A protein surface that mixes greasy side chains, charges and exposed backbone poses a chemical problem: a binder must cover the nonpolar parts without leaving buried polar groups unpaired. Here that surface belongs to an acetyltransferase from Flavobacteriaceae, and the binder is a nanobody.

Target: MIVKPEIVLVGGGGHCHSVLDVIEQENMFIIKGIIDNNLPINHNILDYKIIGADKDIPHLAKDQVYFLITVGQIKSYSVRLKLAKLLEKHECKIASVISPRAYVSRHARIGEGTVVMHNAFVNANAQIGKHCIINTNAGIEHDSIIGNFCHVSTGSIVNGDCTVGDGCFLGSHSTISNGMKIIENSVIGAGKFFK

Starting nanobody: QVQLQESGGGLVQPGGSLRLSCAASGRTSYVGAMGWFRQAPGKGREFVASIGFNGSRIDYTDSVKGRFTISRDNAKNTMYLQMNNLKPEDTATYYCARSKWYFPSVDESEYDHWGQGTQVTVSS

Backbone model:
């Protein structure tokens, strides 16, 4: 019998709820708990508990424990970047989580800390950087390059041969036309068709 | 400090079996793909097998298919290579490696951390 490694989630908000469901379905980790600076210890997040705050990361960072940032990203990635740097400082193991309901091509590349949510689609030769959120029903078409700390929101589609710079937020149901270059730190509004 | 440590090599007769282990510590233990490569004396390093974090996306080089089985135990941060029906041609130093990407590749340039190697010698 293979014993699964433990995972600690960093951030107990609504995005954490969605990621917990993906982790349960993937079934590759034992969920140890969630850390959050604003929720009390033993507060329930679904079937799981708050077990500490950011200050507890050093003693939670054990050989068999993985970390995943579950703080959401709307317009700004600064909190996620700060947490990623804190985890790096303490040499924490970083998880990536991919829903079994997502299609991710064997030819795609996915960086550390990235989550691919239910029904998302990542096509051949696409590359997704570190600490991204590829949200529910989002699509990344062939050969597109997504930088670090990007949030491709629910139902957003990045068409083929696009380049999306670091720190971008692509709003729900937005569409990026084939071959576009989106500069770092861009915010594309929900439902927008960027051409 | 990032380290991968291979073990389990040795001298074995043709038709014999060995099980290699690769223990990972530190930052090399994140959920990246892992692989085994080998290098015979006077030859370049060649791909042997690779495996994704979830135990899927397994690939083997043709010469070892049906004889070698790659697996991993993520709770122990350890990858294994079960080598059965060993042949003299399998004689090499075997290296484990870790990718910066979630999914594995046969391309050694996709791997950013390497062990020091363990010798496998198949001889009468």
């Amino acid at each position: 019998m293979i014993v699964k490694p433990e995972i600690v989630l960093v951030g107990g908000g609504g995005h954490c709820h969605s990621v917990l469901d993906v982790i349960e379905q993937e079934n590759m980790f034992i969920i140890k708990g969630i850390i959050d600076n604003n929720l009390p210890i033993n507060h329930n997040i679904l079937d799981y508990k708050i077990i500490g705050a950011d200050k507890d990361i050093p003693h939670l960072a054990k050989d068999q424990v993985y970390f995943l940032i579950t703080v959401g990203q709307i317009k700004s990635y600064s909190v996620r970047l700060k947490l990623a740097k804190l985890l790096e400082k303490h040499e924490c193991k970083i998880a990536s989580v991919i829903s079994p309901r997502a299609y991710v091509s064997r030819h795609a590349r996915i960086g550390e800390g990235t989550v691919v949510m239910h029904n998302a689609f990542v096509n051949a030769n696409a590359q997704i950087g570190k600490h991204c959120i590829i949200n529910t029903n989002a699509g990344i078409e062939h050969d597109s390059i997504i930088g670090n700390f990007c949030h491709v929101s629910t139902g957003s589609i990045v068409n083929g041969d696009c380049t999306v710079g670091d720190g971008c937020f692509l709003g729900s149901h937005s569409t990026i036309s084939n071959g576009m270059k989106i500069i770092e730190n861009s915010v594309i509004g929900a439902g927008k068709f960027f051409k | 400090q990032v380290q991968l440590q291979e073990s389990g090599g040795g001298l074995v007769q043709p038709g014999g079996s060995l099980r290699l282990s690769c223990a990972a510590s530190g930052r090399t233990s994140y959920v990246g793909a892992m692989g085994w490569f080998r290098q015979a004396p006077g030859k370049g390093r060649e791909f042997v097998a690779s495996i994704g974090f979830n135990g899927s996306r397994i690939d083997y080089t043709d010469s070892v298919k049906g004889r070698f089985t790659i697996s991993r135990d993520n709770a122990k941060n350890t990858m294994y290579l079960q080598m059965n029906n060993l042949k003299p041609e399998d004689t090499a130093t075997y290296y484990c490696a870790r990718s910066k990407w979630y999914f594995p590749s046969v391309d050694e340039s996709e791997y950013d951390h390497w062990g020091q190697g363990t010798q496998v010698t198949v001889s009468s």

All structures and outcomes here are computed, so every change in binding is a prediction rather than a measurement. Numbering runs sequentially along each chain, not by an antibody scheme. Substitutions are always in the nanobody, and each mutant is built on and compared with the working design, the best so far.

Problem: What does Y30V/W101Q/Y102I do across CDR1 and CDR3?

Solution: It is predicted to be very harmful, leaving no reliable pose. Trp101 originally lies against target Arg109, Ile110, Gly111 and Gln127, while Tyr102 hydrogen-bonds to target Glu26 and the Ile110 backbone. Losing both rings plausibly removes an anchor, though Y30V may contribute.

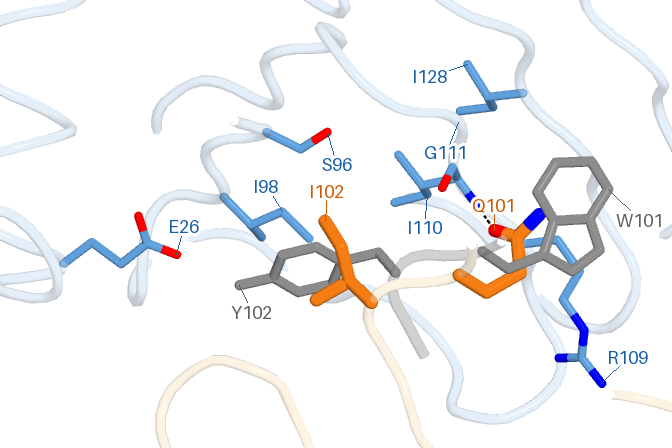
W101Q/Y102I near target Glu26, Arg109 and Ile110, with old side chains gray, new ones orange and target residues blue. The close-ups each come from a single predicted structure, whose polar contacts are dashed; the description keeps to bonds found in a majority of the models.

Problem: How does S29D/N54H/F103N, spanning all three loops, fare?

Solution: It comes out behind in the prediction. His54 gains a hydrogen bond to target Glu26, and Asn103 trades nonpolar contact for bonds to target backbone. Meanwhile, binder Phe53 loses target Met28, and binder Val31 loses target Ser96. The new bonds apparently fail to compensate.

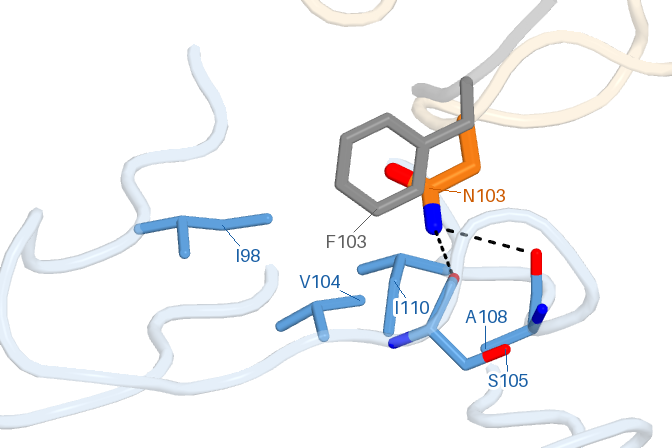
F103N beside target Val104, Ser105 and Ala108.

Problem: What follows from G26F/Y30L/F53I in CDR1 and CDR2?

Solution: The predicted effect is strongly negative, and the complex cannot be modelled with confidence. Binder Gly26 and Tyr30 had little contact to lose, but Phe53 covered target Met28 and Phe29, making its replacement a reasonable suspect.

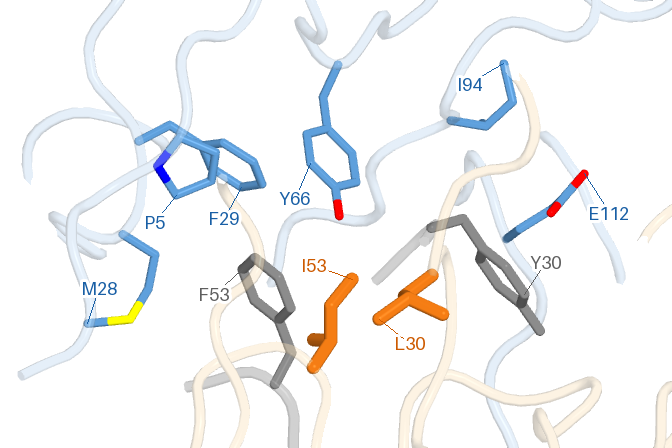
F53I and Y30L with target Met28, Phe29 and Tyr66.

Problem: Does shortening a CDR3 acid with E110D matter?

Solution: It is predicted to be harmless, but brings no gain. Aspartate keeps the salt bridge to target Arg109, whose flexible side chain can probably reach either acid. The starting sequence stays.

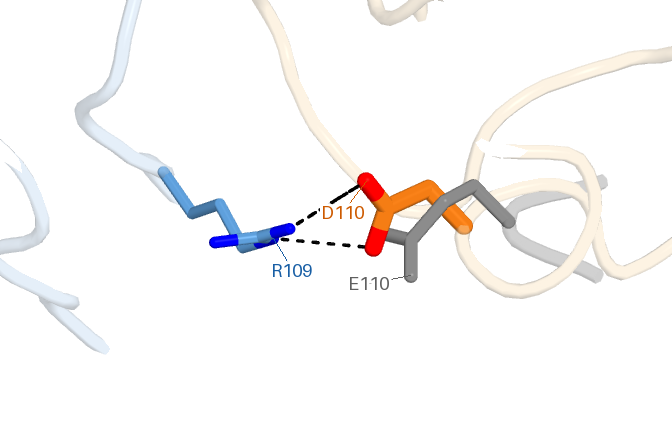
E110D opposite target Arg109.

Problem: What happens when V31N makes a CDR1 residue polar?

Solution: It is predicted to be helpful and becomes the working design. Asparagine retains valine's contacts with target Tyr66, Ala95 and Ser96, adding a hydrogen bond to the Ser96 backbone and a main-chain bond with target Ile94. A small amide seems suited to this exposed backbone.

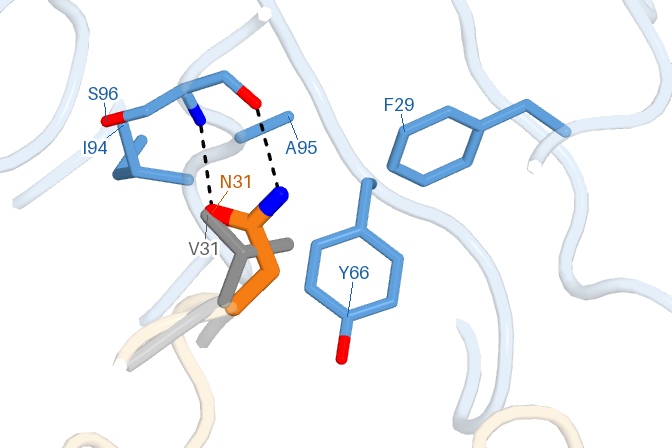
V31N among target Tyr66, Ile94, Ala95 and Ser96.

Problem: What does a hydroxyl, added by F103Y, change in CDR3?

Solution: It is predicted to be neutral and is not kept. Either ring rests against target Val104 and Ile110, and the hydroxyl finds no partner.

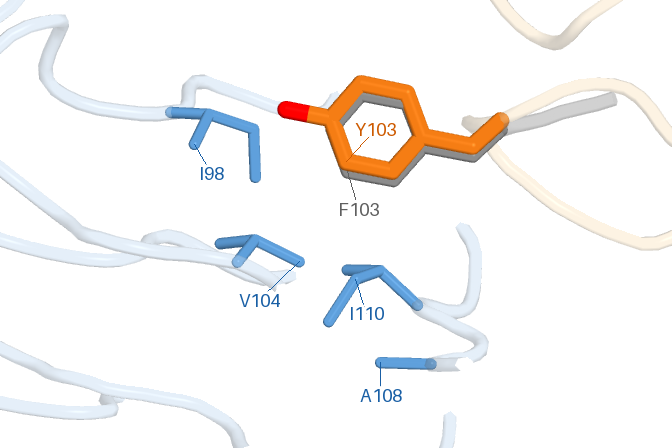
F103Y near target Val104 and Ile110.

Problem: How does redistributing charge through R27N/Y30K/E110Y turn out?

Solution: It is predicted to be severely damaging. Asn27 bonds to target Glu91, but salt bridges from binder Arg27 to target Glu88 and from binder Glu110 to target Arg109 disappear. Lys30 gives up tyrosine's contact with target Ile94 and Glu112, and Asn31 loses its backbone bonds. Blame cannot be apportioned.

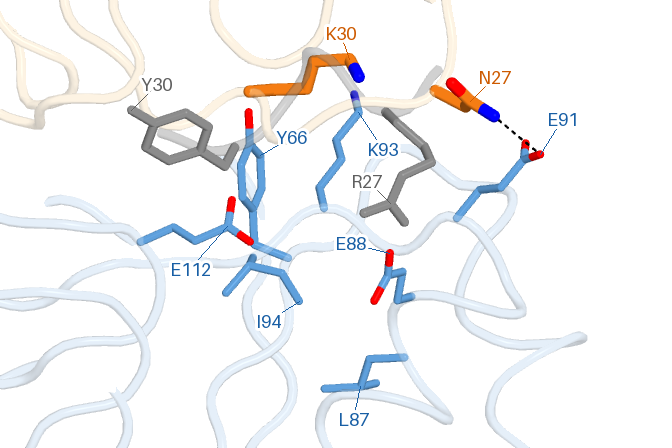
Y30K and R27N near target Glu88, Glu91 and Lys93.

Problem: What about R27Y/Y30H/W101T/F103L, in CDR1 and CDR3?

Solution: It falls far behind in the prediction, with no trustworthy pose. Arg27's charge is removed, and threonine is probably too small to cover the target's Arg109 to Gly111 stretch as Trp101 does. Neither change is tested separately.

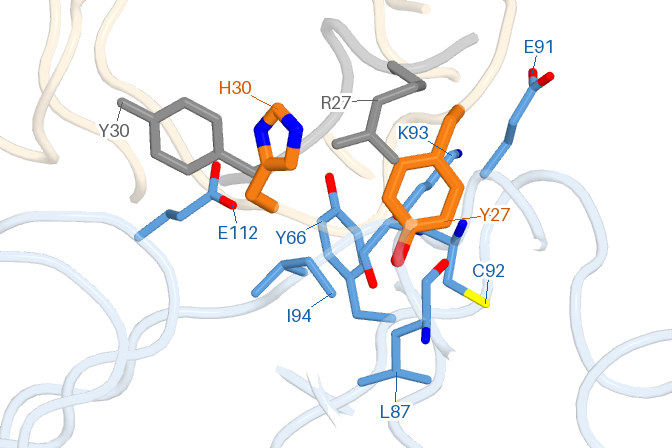
R27Y/Y30H laid onto the working design's pose, near target Glu91, Lys93 and Ile94.

Problem: Where does Y30N/N54P/Y102H lead?

Solution: The predicted effect is negative. His102 keeps tyrosine's nonpolar contacts and backbone pairing but bonds to target Ser96 instead of Glu26, perhaps because it is shorter. Pro54 still touches target Met28. The pose shifts, however, and binder Asn31 loses target Tyr66, Ile94 and Ala95.

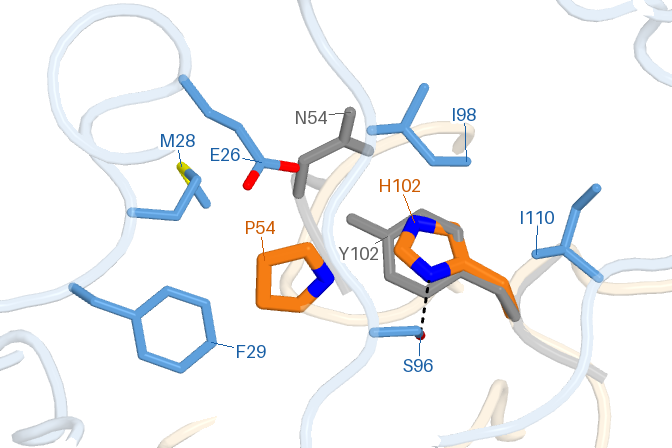
Y102H and N54P with target Glu26, Met28 and Ser96.

Problem: What results from N31V/K100R/F103L?

Solution: It is predicted to be harmful. Valine forfeits Asn31's bonds to the target backbone, reversing the earlier gain, which is the likeliest cause. Position 100 has no lasting contact either way, and Leu103 touches target Ala108 instead of Val104 and Ile110.

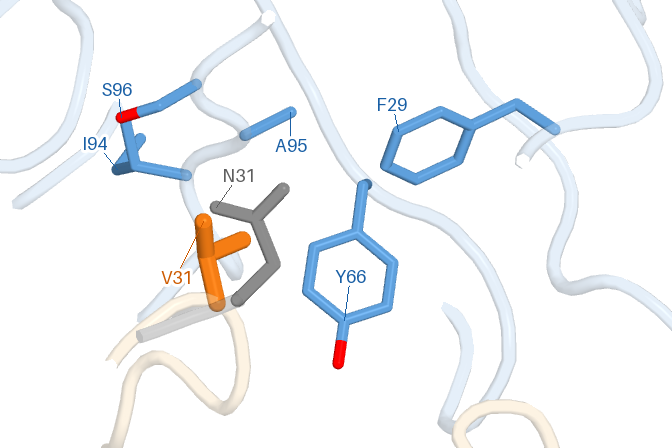
N31V beside target Tyr66, Ile94 and Ser96.

Problem: What does F103D do by replacing a ring with an acid?

Solution: It is predicted to be tolerated, without benefit. Aspartate only grazes the target around Val104, so phenylalanine's contacts there seem to contribute little.

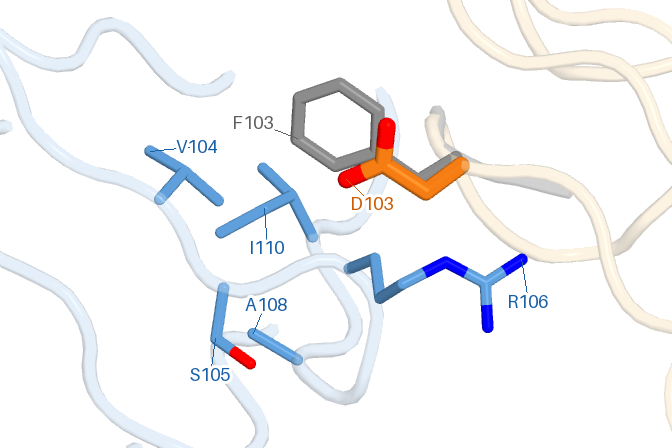
F103D near target Val104, Arg106 and Ala108.

Problem: And F103P, which constrains the CDR3 backbone?

Solution: It comes out level in the prediction, so Phe103 stays. Proline keeps contact with target Val104. Binder Asn54 gains a bond to target Glu26 while Asn31 loses its backbone bonds, so gains and losses may cancel.

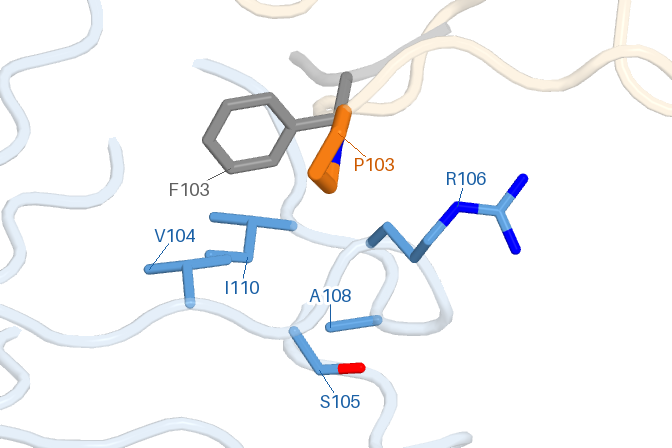
F103P near target Val104 and Ile110.

Problem: What does F53I do alone in CDR2?

Solution: It is predicted to be highly damaging. Isoleucine loses target Phe29 and only brushes Met28, while binder Asn31 and Arg57 lose bonds to target backbone. Greasiness is evidently insufficient: this patch seems to need a broad aromatic face. This substitution could account for the earlier G26F/Y30L/F53I result.

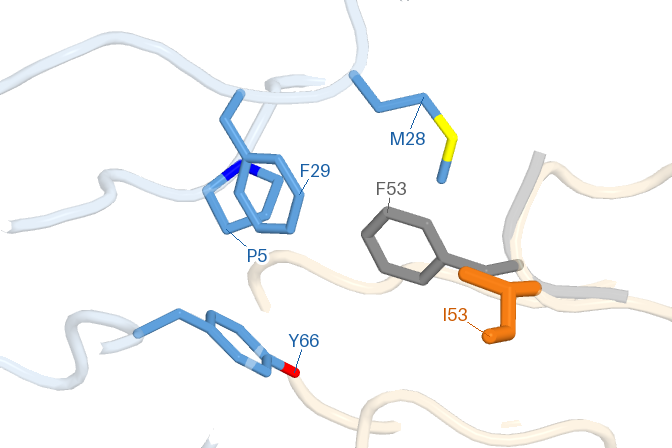
F53I facing target Met28 and Phe29.

Problem: How does Y30I/N31E/F53D, with its added acids, compare?

Solution: The predicted effect is heavily negative, and no dependable pose emerges. Glutamate lacks the amide donor that Asn31 can offer target Ser96, and aspartate puts charge where a ring met target Met28 and Phe29. Either could be costly.

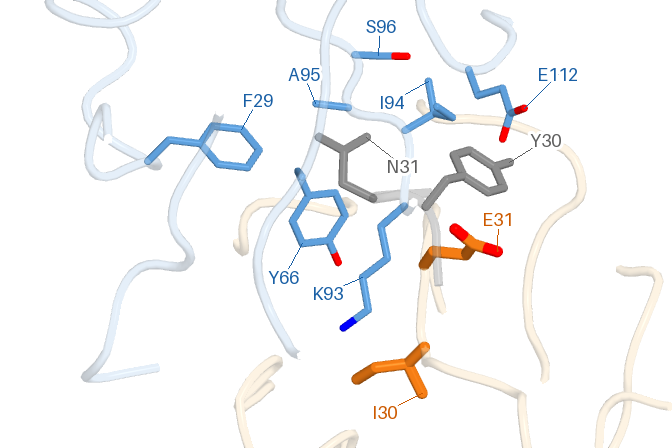
N31E and Y30I near target Tyr66, Ile94 and Ser96.

Problem: What does the extra methyl of S29T do in CDR1?

Solution: It is predicted to make little difference and is set aside. Threonine touches target Lys93, as serine does, and adds a backbone bond with target Ile94. An extra modelled bond does not guarantee a gain.

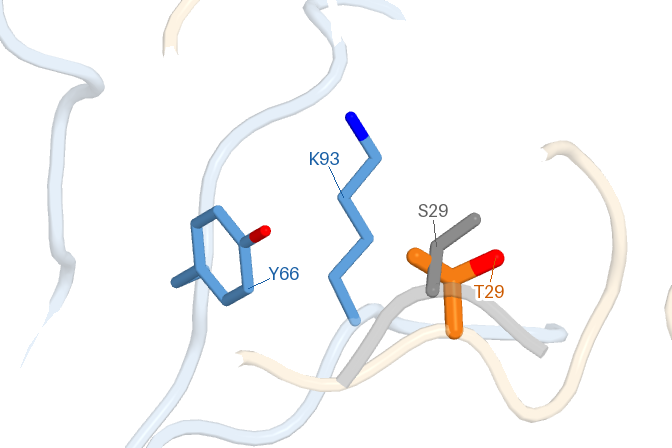
S29T near target Lys93 and Tyr66.

Problem: What comes of Y30G/I58T/F103L, spread over the three loops?

Solution: It comes out ahead in the prediction and becomes the working design. Gly30 largely gives up tyrosine's contact with target Ile94 and Glu112, position 58 makes no stable contact, and Leu103 moves to target Ala108. These contacts do not explain the gain. Glycine may let CDR1 settle more easily, but that is conjecture.

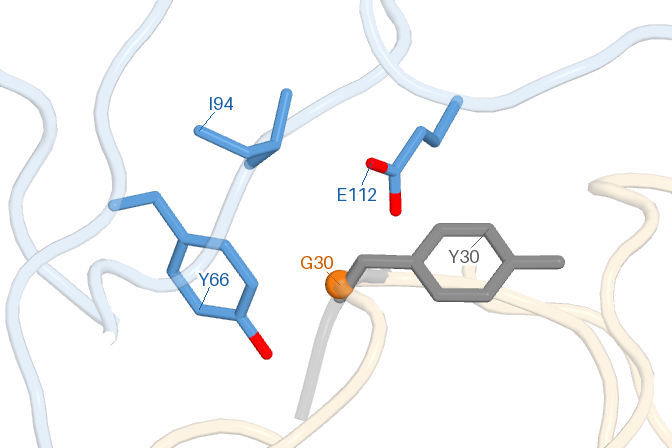
Y30G near target Tyr66, Ile94 and Glu112.

Problem: How does the more hydrophobic T28I/F53W/G55P/S105L perform?

Solution: It is predicted to be advantageous and is carried forward. Trp53 keeps target Met28 and Phe29 and extends to Pro5 and Tyr66. Pro55 and Leu105 make new contacts with target Met28 and Arg109, respectively, while Ile28 stays against target Lys93. Greater nonpolar coverage probably helps, though no single substitution can be credited.

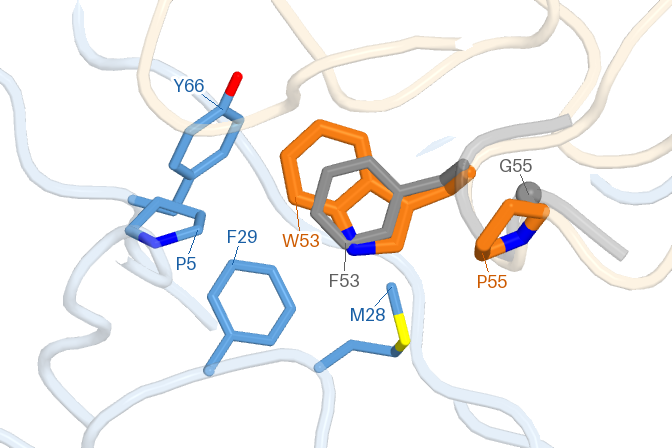
F53W/G55P with target Pro5, Met28, Phe29 and Tyr66.

Problem: What is the effect of R27G/G30L/L105I in CDR1 and CDR3?

Solution: It is predicted to be very harmful and is dropped. Ile105 still touches target Arg109, but Gly27 abandons target Glu91 and Leu30 makes only glancing contact. Binder Ser29 loses its bond to target Ile94, and Asn31 switches its bond from target Ser96 to Ile94. The trouble probably lies in CDR1.

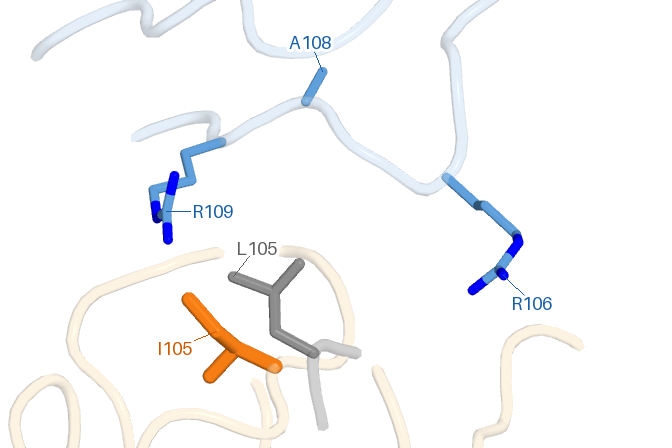
L105I beside target Arg109.

The best design overall therefore carries T28I/Y30G/V31N/F53W/G55P/I58T/F103L/S105L. It comes out far ahead of the start in the prediction, with a confidently modelled interface.

Final nanobody: QVQLQESGGGLVQPGGSLRLSCAASGRISGNGAMGWFRQAPGKGREFVASIGWNPSRTDYTDSVKGRFTISRDNAKNTMYLQMNNLKPEDTATYYCARSKWYLPLVDESEYDHWGQGTQVTVSS

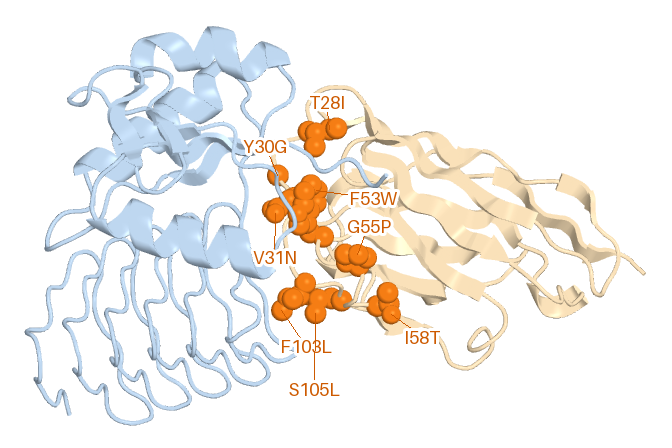
The final complex, with the target pale blue, the binder pale orange and side chains that differ from the start as orange spheres.

What, then, does this target want? The predictions favor a large aromatic at binder position 53, over target Met28 and Phe29, and a small amide at 31, beside the target backbone from Ile94 to Ser96. These preferences have support from single substitutions.

They also favor keeping Trp101 against target Arg109 to Gly111, Tyr102 within reach of target Glu26, and Arg27 near target Glu91, although these are changed only in combinations. Binder position 110 can pair with target Arg109 through either acid, and the untested binder Asp59 pairs with target Arg106. Glycine at 30, proline at 55 and leucine at 105 belong to favored combinations, while 103 accepts very different side chains.

The predictions argue against shrinking the aromatics at 53, 101 and 102, placing acids at 31 and 53, or adding polar contacts at the expense of the existing fit.